Student: The target is a bacterial HIT domain-containing protein, with this sequence: MAIIYETANFIVESHEKPEIDRLDWWHIKISPKENFKDRFHLSPKLAIELMRLTIIAWKAMIAWLWKNWIKIWRINFQDNWNWNPELHIHLYWRAIDAKYQKFWNPVIPWNKAEYNTLNEEDLKEIRIEIEKLFKKEKFKNSEWWL

The starting minibinder is: SDEEALAIGRLIAGLYLLYSDIESAHVEVYADGRYVEEDFDSDDEALEAVQRRLRQLKGEDIDDDLSEDELLEAAAELFANVKNFQINIYPD

In silico complex, binder last:
């Protein structure tokens, strides 16, 4: 797992075994640092932080994909509680001309394909965009420090 | 309930649109084998949809002058009660 960005309470990371190939573009996971069984155990303040971080990560990834001239036609927000008791959020971006998984098919977790993960440039540039957007949000919302 | 889960999913989708730079989009929400679609043509439609869903889920008269941050805070407890769902956003 490669860490893209970290807050006091959450980690944004790429998978070692992504469910979407890098050439079809992007699978990112957001996880709380504290082990929660599910979303039901988040405080309202942590739920707000998770939502804001998810939006920031989403915007940062669109910005990087835009710089790579990749048009994103689908964005999935998904809570994958089903086989991991730990709370985590998956973000999937799907290219219209995807090679391995068609954009109109659901993402299939734990498939046997060995998809390529994000490279070092992807991780660095997304982090830069997250930091830029996060700074703007803190300027607008001085109470957000978690 | 399944109906409550769908309403929460639609609320979350509306909040994503309100906080994003996306002014219009088609949204799909799946919860526990059920499916709904919504189109949002403007920020005003997303705001109205969020306010409607909050009133539906909390059973109270939500103030129509709430800011985006106040809407998120009012919704925050509902986020903690959400089970599994999937939201797909298709910006225009």

Tutor: All structures and outcomes here are model predictions, untested by experiment.

Student: What happens with Leu72→Glu and Asn88→Tyr in the binder? Leu72 rests against target Ile48, Met51 and Arg52, and Asn88 hydrogen-bonds to target Asn76.

Tutor: The pair is predicted to be harmful, and the variant cannot be placed reliably on the target. Putting charge on a greasy patch could be responsible, as could disturbing the hydrogen bond.

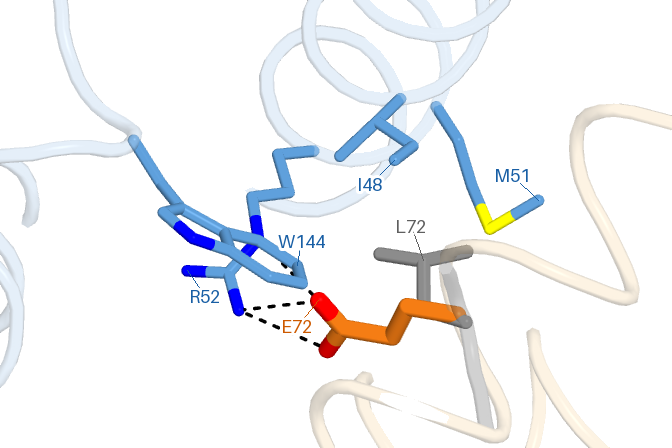
Leu72→Glu near target Ile48, Met51 and Arg52, with the old side chain gray, the new one orange and target residues blue. Throughout, dashed lines are the polar contacts of just the one model drawn; a bond that most other predictions lack is treated as absent in the text.

Student: And Gln86→Leu? This strand residue only grazes target Asn76, Phe77 and Gln78.

Tutor: Predicted affinity is lower, with no dependable binding arrangement. Leucine cannot hydrogen-bond through its side chain, so it may be a poor neighbor for the target's two amides.

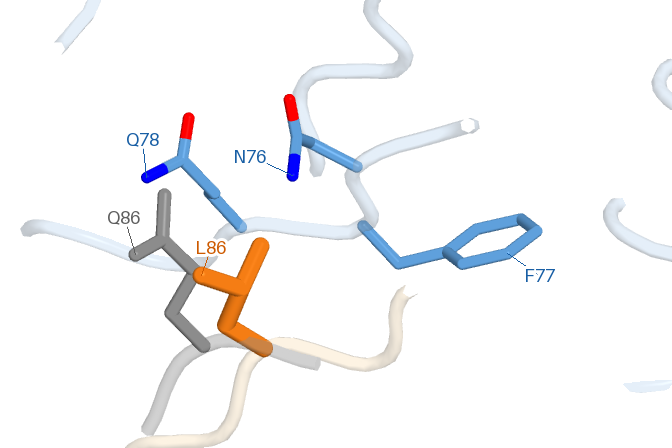
Gln86→Leu beside target Asn76, Phe77 and Gln78.

Student: What about Lys83→Pro, in a loop where lysine leans on target Phe40?

Tutor: Computed binding goes up, making this the incumbent, the best design so far. Proline touches Phe40 too, so contacts don't explain the gain; its ring may stiffen the loop in a useful shape.

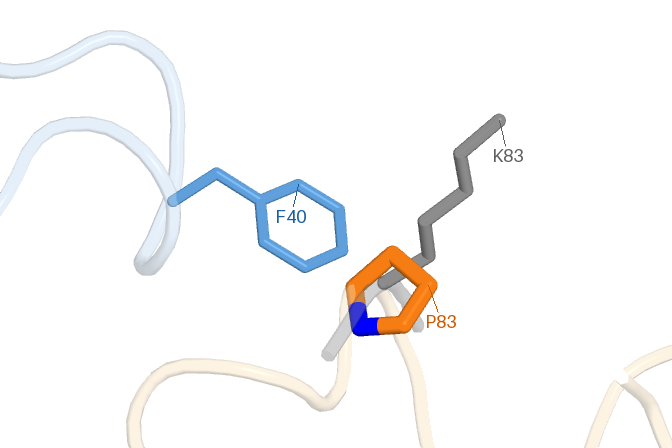
Lys83→Pro next to target Phe40.

Student: How does Leu72→Gln fare? In the incumbent, this helix residue lies against target Met51 and Arg52.

Tutor: It is predicted to diminish binding sharply, and the complex becomes uncertain. Glutamine is not much larger than leucine but is polar, which suggests that this spot needs a hydrophobic side chain.

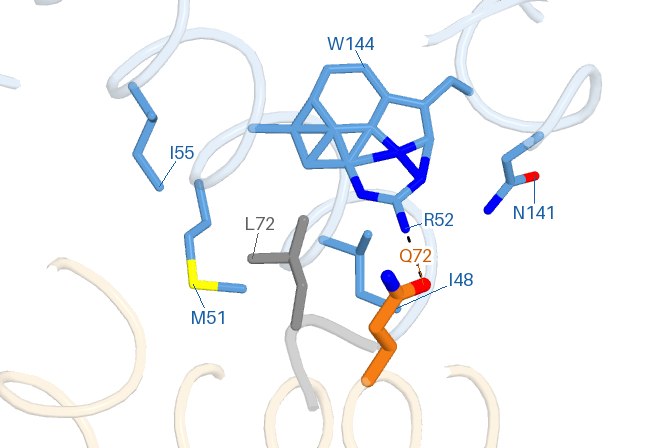
Leu72→Gln among target Ile48, Met51, Arg52 and Ile55.

Student: Take Asp69→Glu with Leu72→Tyr. Asp69 hydrogen-bonds to target Asn141, beside the leucine on Met51 and Arg52.

Tutor: Together they are predicted to be deleterious, and no trustworthy docking emerges. The longer acid might overshoot its partner, or tyrosine might be too bulky and polar.

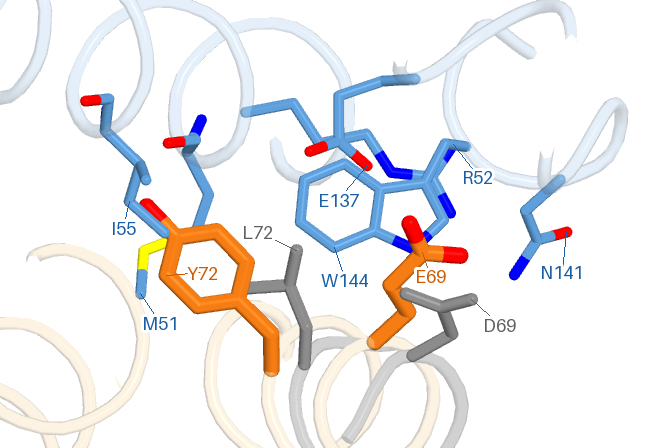
Leu72→Tyr and Asp69→Glu, overlaid on the incumbent's pose, near target Met51, Arg52 and Asn141.

Student: What of Glu73→Asp, Asn81→Asp and Phe85→His? Glu73 has no lasting partner, Asn81 brushes target Phe40, and Phe85 contacts target Arg39 and Phe77.

Tutor: Computed binding goes down, and the binder's placement is unresolved. Polar histidine may suit Phe77 poorly, though the aspartates, which are weak helix formers, could also contribute.

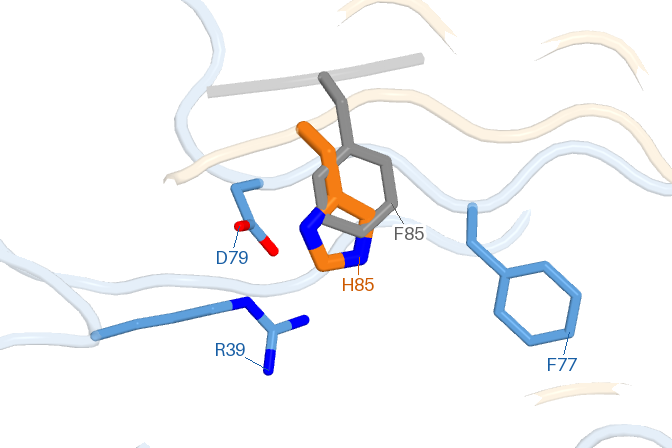
Phe85→His near target Arg39, Phe77 and Asp79.

Student: Suppose we take Ser20→Trp and Glu73→Leu. The serine just reaches target Trp58, while the glutamate has no regular contact.

Tutor: Predicted affinity is lower. Trp20 settles against Trp58 and Leu73 skims target Ile48, but binder Leu15 loses target Met51. The added bulk may shift the binder enough to cost packing elsewhere.

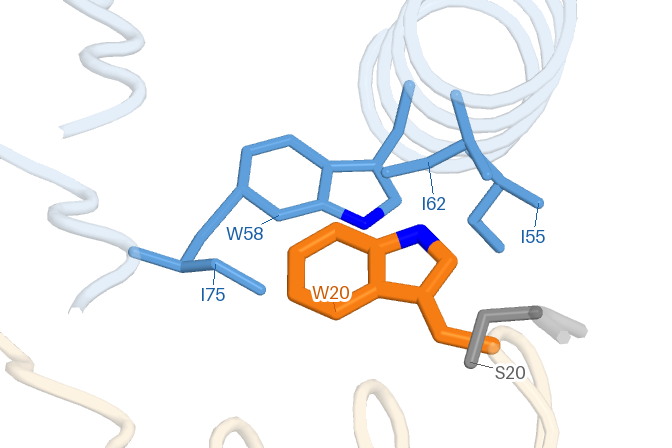
Ser20→Trp near target Ile55, Trp58 and Ile62.

Student: And Gln86→Asp, where the glutamine lies along target Gln78?

Tutor: This is predicted to be neutral, so the incumbent stays. Aspartate keeps that contact and adds a hydrogen bond to target Asn76. Considering the leucine result, polarity seems to matter here more than length.

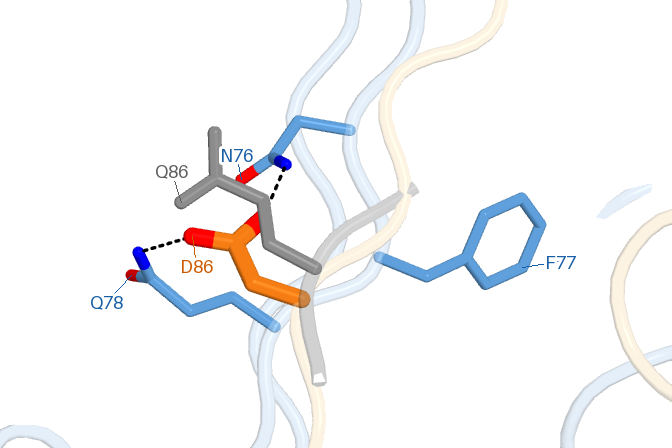
Gln86→Asp beside target Asn76, Phe77 and Gln78.

Student: What does binder Ile89→Leu do? The isoleucine touches target Trp58, and its backbone pairs with target Ile75.

Tutor: It is predicted to be harmful. The backbone pairing survives, but leucine contacts target Phe77 instead of Trp58, and binder Tyr16 loses target Thr54. Isoleucine's branching near the backbone probably suits both the strand and this pocket.

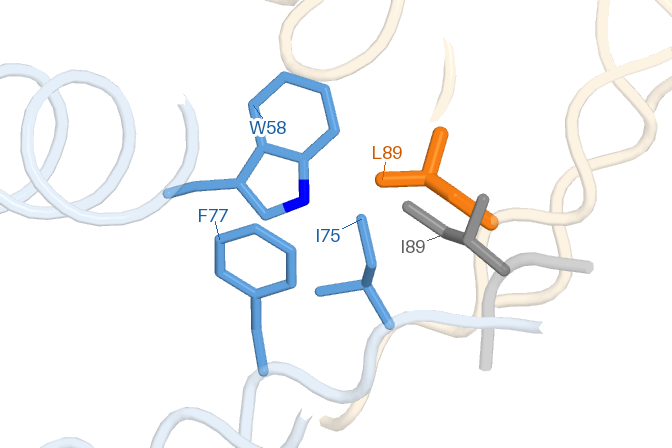
Binder Ile89→Leu among target Trp58, Ile75 and Phe77.

Student: Consider Ala80→Ile, Phe85→Leu and Gln86→Asp. Ala80 grazes target Arg39 and Phe40, Phe85 meets Arg39 and Phe77, and Gln86 meets Gln78.

Tutor: The combination is predicted to boost binding, and all three carry forward. Ile80 extends lightly to target Leu42 and Ala47, Leu85 keeps Phe77 and gains a backbone hydrogen bond with target Asp79, and Asp86 bonds to Asn76. Since Asp86 alone makes little difference, the gain probably involves the other replacements, perhaps through extended backbone pairing.

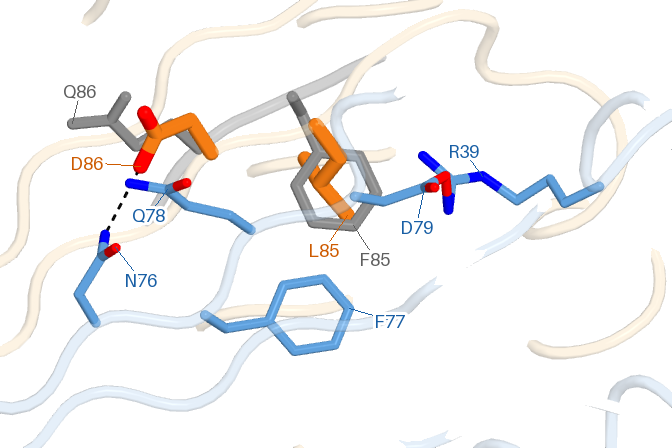
Phe85→Leu and Gln86→Asp along target Asn76, Phe77, Gln78 and Asp79.

Student: How about Ala46→Leu with Phe79→Trp? Ala46 makes no sustained target contact. Phe79 nestles among target Arg39, Leu50, Met51 and Phe77, its backbone bonded to Arg39.

Tutor: Predicted affinity is higher, and both join the incumbent. Trp79 keeps Arg39, Leu50 and Met51, reaches the target's Ile89 and hydrogen-bonds to target Asp79. A larger ring with an NH donor plausibly suits a greasy pocket containing an acid. Leu46 stays off the interface, but could help by stabilizing its own helix.

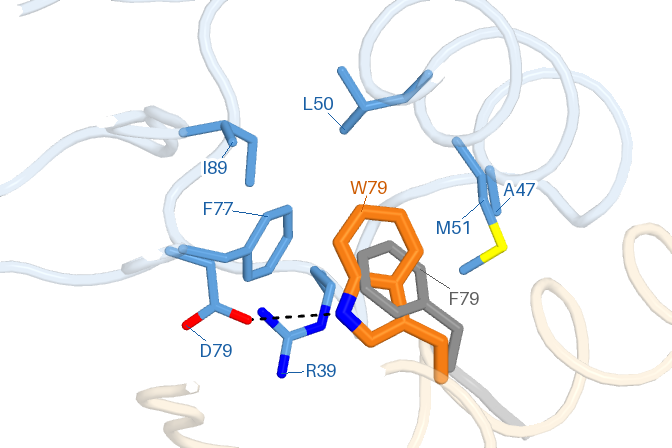
Phe79→Trp among target Arg39, Leu50, Met51, Asp79 and Ile89.

Student: What if Ser20→Trp comes with Leu72→Trp? Ser20 now touches target Trp58, and Leu72 touches target Met51, Arg52, Ile55 and Trp144.

Tutor: Computed binding goes down steeply. Trp20 adds Ile55 and Trp72 keeps leucine's partners, but binder Asp69 loses its salt bridge to Arg52 and its hydrogen bond to target Asn141. The big rings may pry that polar network apart.

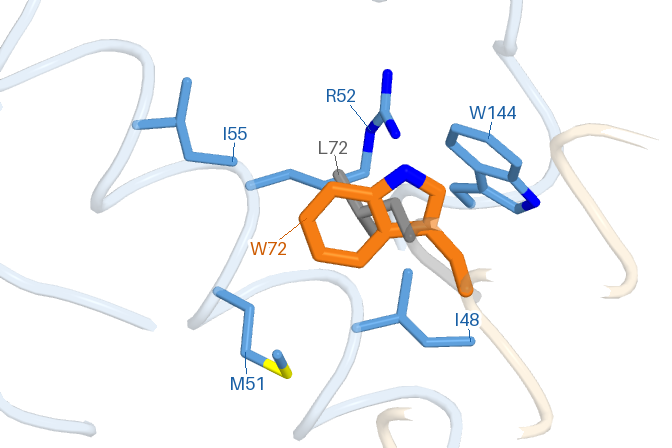
Leu72→Trp among target Met51, Arg52, Ile55 and Trp144.

Student: And Leu85→Val with Tyr90→Asn? Leu85 bonds through its backbone to target Asp79, while Tyr90 lies over target Trp73 and Arg74.

Tutor: These are predicted to diminish binding. Val85 loses the bonds to Asp79, and Asn90 hydrogen-bonds to Arg74 but gives up Trp73. Either the loosened loop or the missing aromatic surface could account for it.

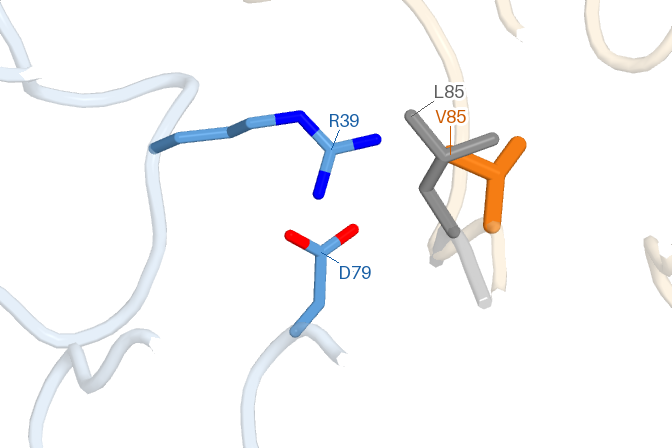
Leu85→Val near target Arg39 and Asp79.

Student: What follows from Ala76→Leu, Ile80→Thr and Leu85→Ala? Ala76 sits against target Ala47, Ile48 and Met51, Ile80 lightly touches Ala47 and nearby residues, and Leu85 pairs with Asp79.

Tutor: The set is predicted to be strongly deleterious, leaving no credible model of the complex. Leucine may crowd a tight helix contact while the other replacements remove hydrophobic surface; their effects cannot be separated.

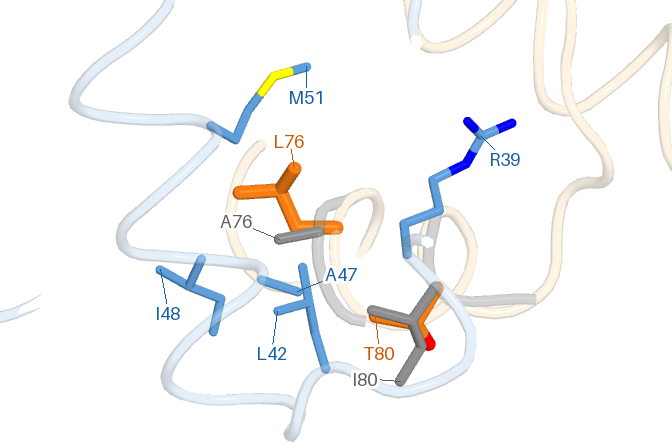
Ala76→Leu and Ile80→Thr facing target Leu42, Ala47, Ile48 and Met51.

Student: Take Asp86→Phe and Asn88→Asp. Asp86 hydrogen-bonds to target Asn76 and Gln78; Asn88 bonds to Asn76 and touches target Arg74.

Tutor: Predicted affinity is lower. Asp88 keeps its bond and forms a salt bridge with Arg74, but Phe86 merely rests on Gln78, and binder Ile87 loses a backbone bond to Asn76. This fits a polar preference at 86, without isolating it.

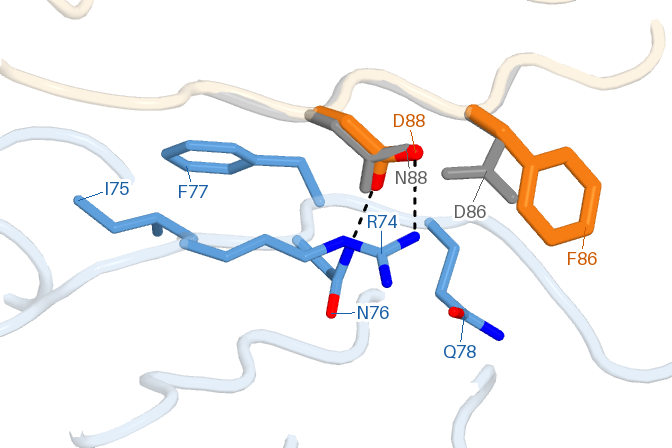
Asp86→Phe and Asn88→Asp across from target Arg74, Asn76 and Gln78.

Student: What about Ala76→Phe with binder Ile89→Phe? The alanine faces target Ala47, Ile48 and Met51; the isoleucine meets Trp58 and pairs with Ile75.

Tutor: That variant is predicted to be harmful. Phe89 keeps both partners, but Phe76 points toward target Ser43, Pro44 and Ala47, leaving Ile48 and Met51. Binder Ile12 also loses Met51. There may be too little room for a ring between the helices.

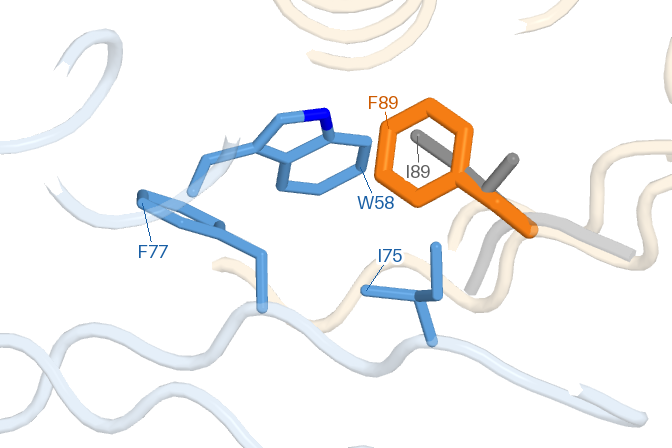
Binder Ile89→Phe among target Trp58, Ile75 and Phe77.

Student: And Tyr19→Ser? The tyrosine touches target Ile55 and Trp144, and its backbone bonds to target Lys59.

Tutor: It is predicted to be harmless, though no improvement, so Tyr19 stays. Serine keeps only the backbone bond, suggesting that the ring's contacts add little.

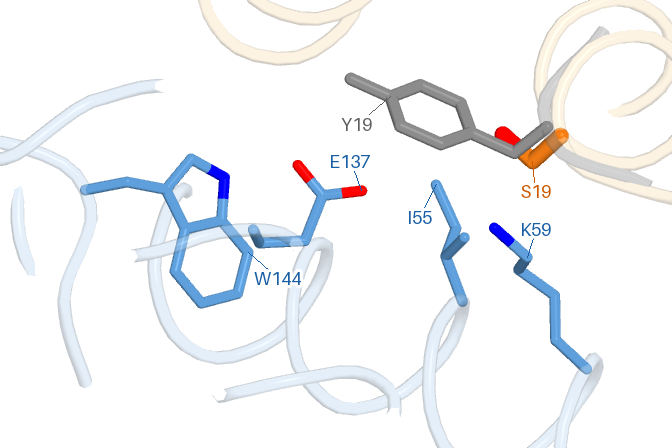
Tyr19→Ser near target Ile55, Lys59 and Trp144.

Student: How does Tyr16→Phe turn out? This helix residue sits among target Ile55, Trp58 and Phe77.

Tutor: It is predicted to be beneficial and enters the incumbent. Phenylalanine keeps those partners and adds target Thr54, although some contacts elsewhere lapse. Removing the hydroxyl probably avoids burying a polar group in a hydrophobic pocket.

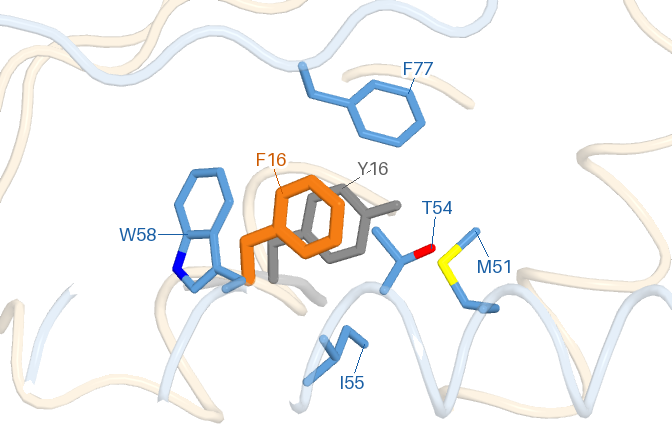
Tyr16→Phe among target Thr54, Ile55, Trp58 and Phe77.

Student: What about Leu72→Phe and Leu85→Lys? Leu72 contacts target Met51, Arg52 and Ile55, and Leu85's backbone bonds to target Asp79.

Tutor: Computed binding goes down by a large margin. Phe72 keeps those neighbors and Lys85 even adds a salt bridge to Asp79. However, binder Ala76 loses Met51, Tyr19 loses Ile55, and Glu68 approaches the like-charged target Glu137. The ring may displace the helix, though lysine could share the blame.

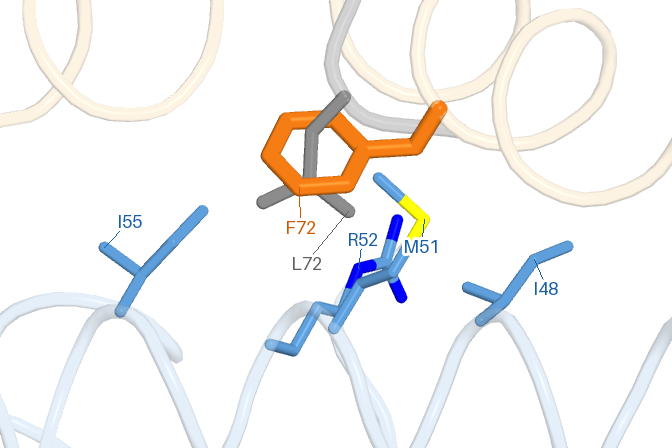
Leu72→Phe among target Ile48, Met51, Arg52 and Ile55.

Student: Which design is best overall?

Tutor: The incumbent carrying Tyr16→Phe, Ala46→Leu, Phe79→Trp, Ala80→Ile, Lys83→Pro, Phe85→Leu and Gln86→Asp. Its predicted affinity is far higher than the start's, and its interface is modelled with confidence.

Its sequence is: SDEEALAIGRLIAGLFLLYSDIESAHVEVYADGRYVEEDFDSDDELLEAVQRRLRQLKGEDIDDDLSEDELLEAAAELWINVPNLDINIYPD

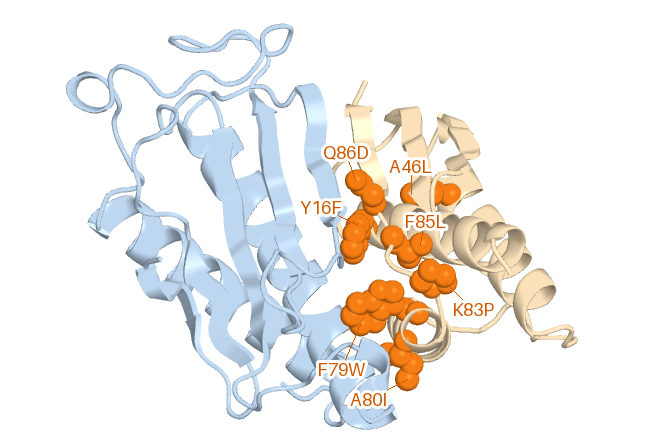
The final complex, with the target pale blue, the binder pale orange and side chains that differ from the start as orange spheres.

Student: What does this target want from a binder?

Tutor: The predictions favor closely fitted hydrophobic side chains along the target helix bearing Ile48, Met51 and Ile55. On the binder, that means phenylalanine at 16, leucine at 72 and a small alanine at 76. Trp79, Ile80 and Leu85 belong to the favored combinations, with the tryptophan offering both bulk and a hydrogen bond to target Asp79. Binder Asp69 ties into target Arg52 and Asn141.

They also favor backbone pairing of binder residues 85, 87 and 89 with target Asp79, Phe77 and Ile75. Proline suits the preceding loop at 83, polar side chains at 86 and 88 face target Asn76, and isoleucine at 89 reaches target Trp58.

The predictions argue against polar residues at 72 and hydrophobic ones at 86. Variants with aromatics at 72, bulk at 76 or tryptophan at 20 also fare poorly, though always alongside other replacements. An added salt bridge or contact is no guarantee of higher computed affinity when the surrounding fit suffers.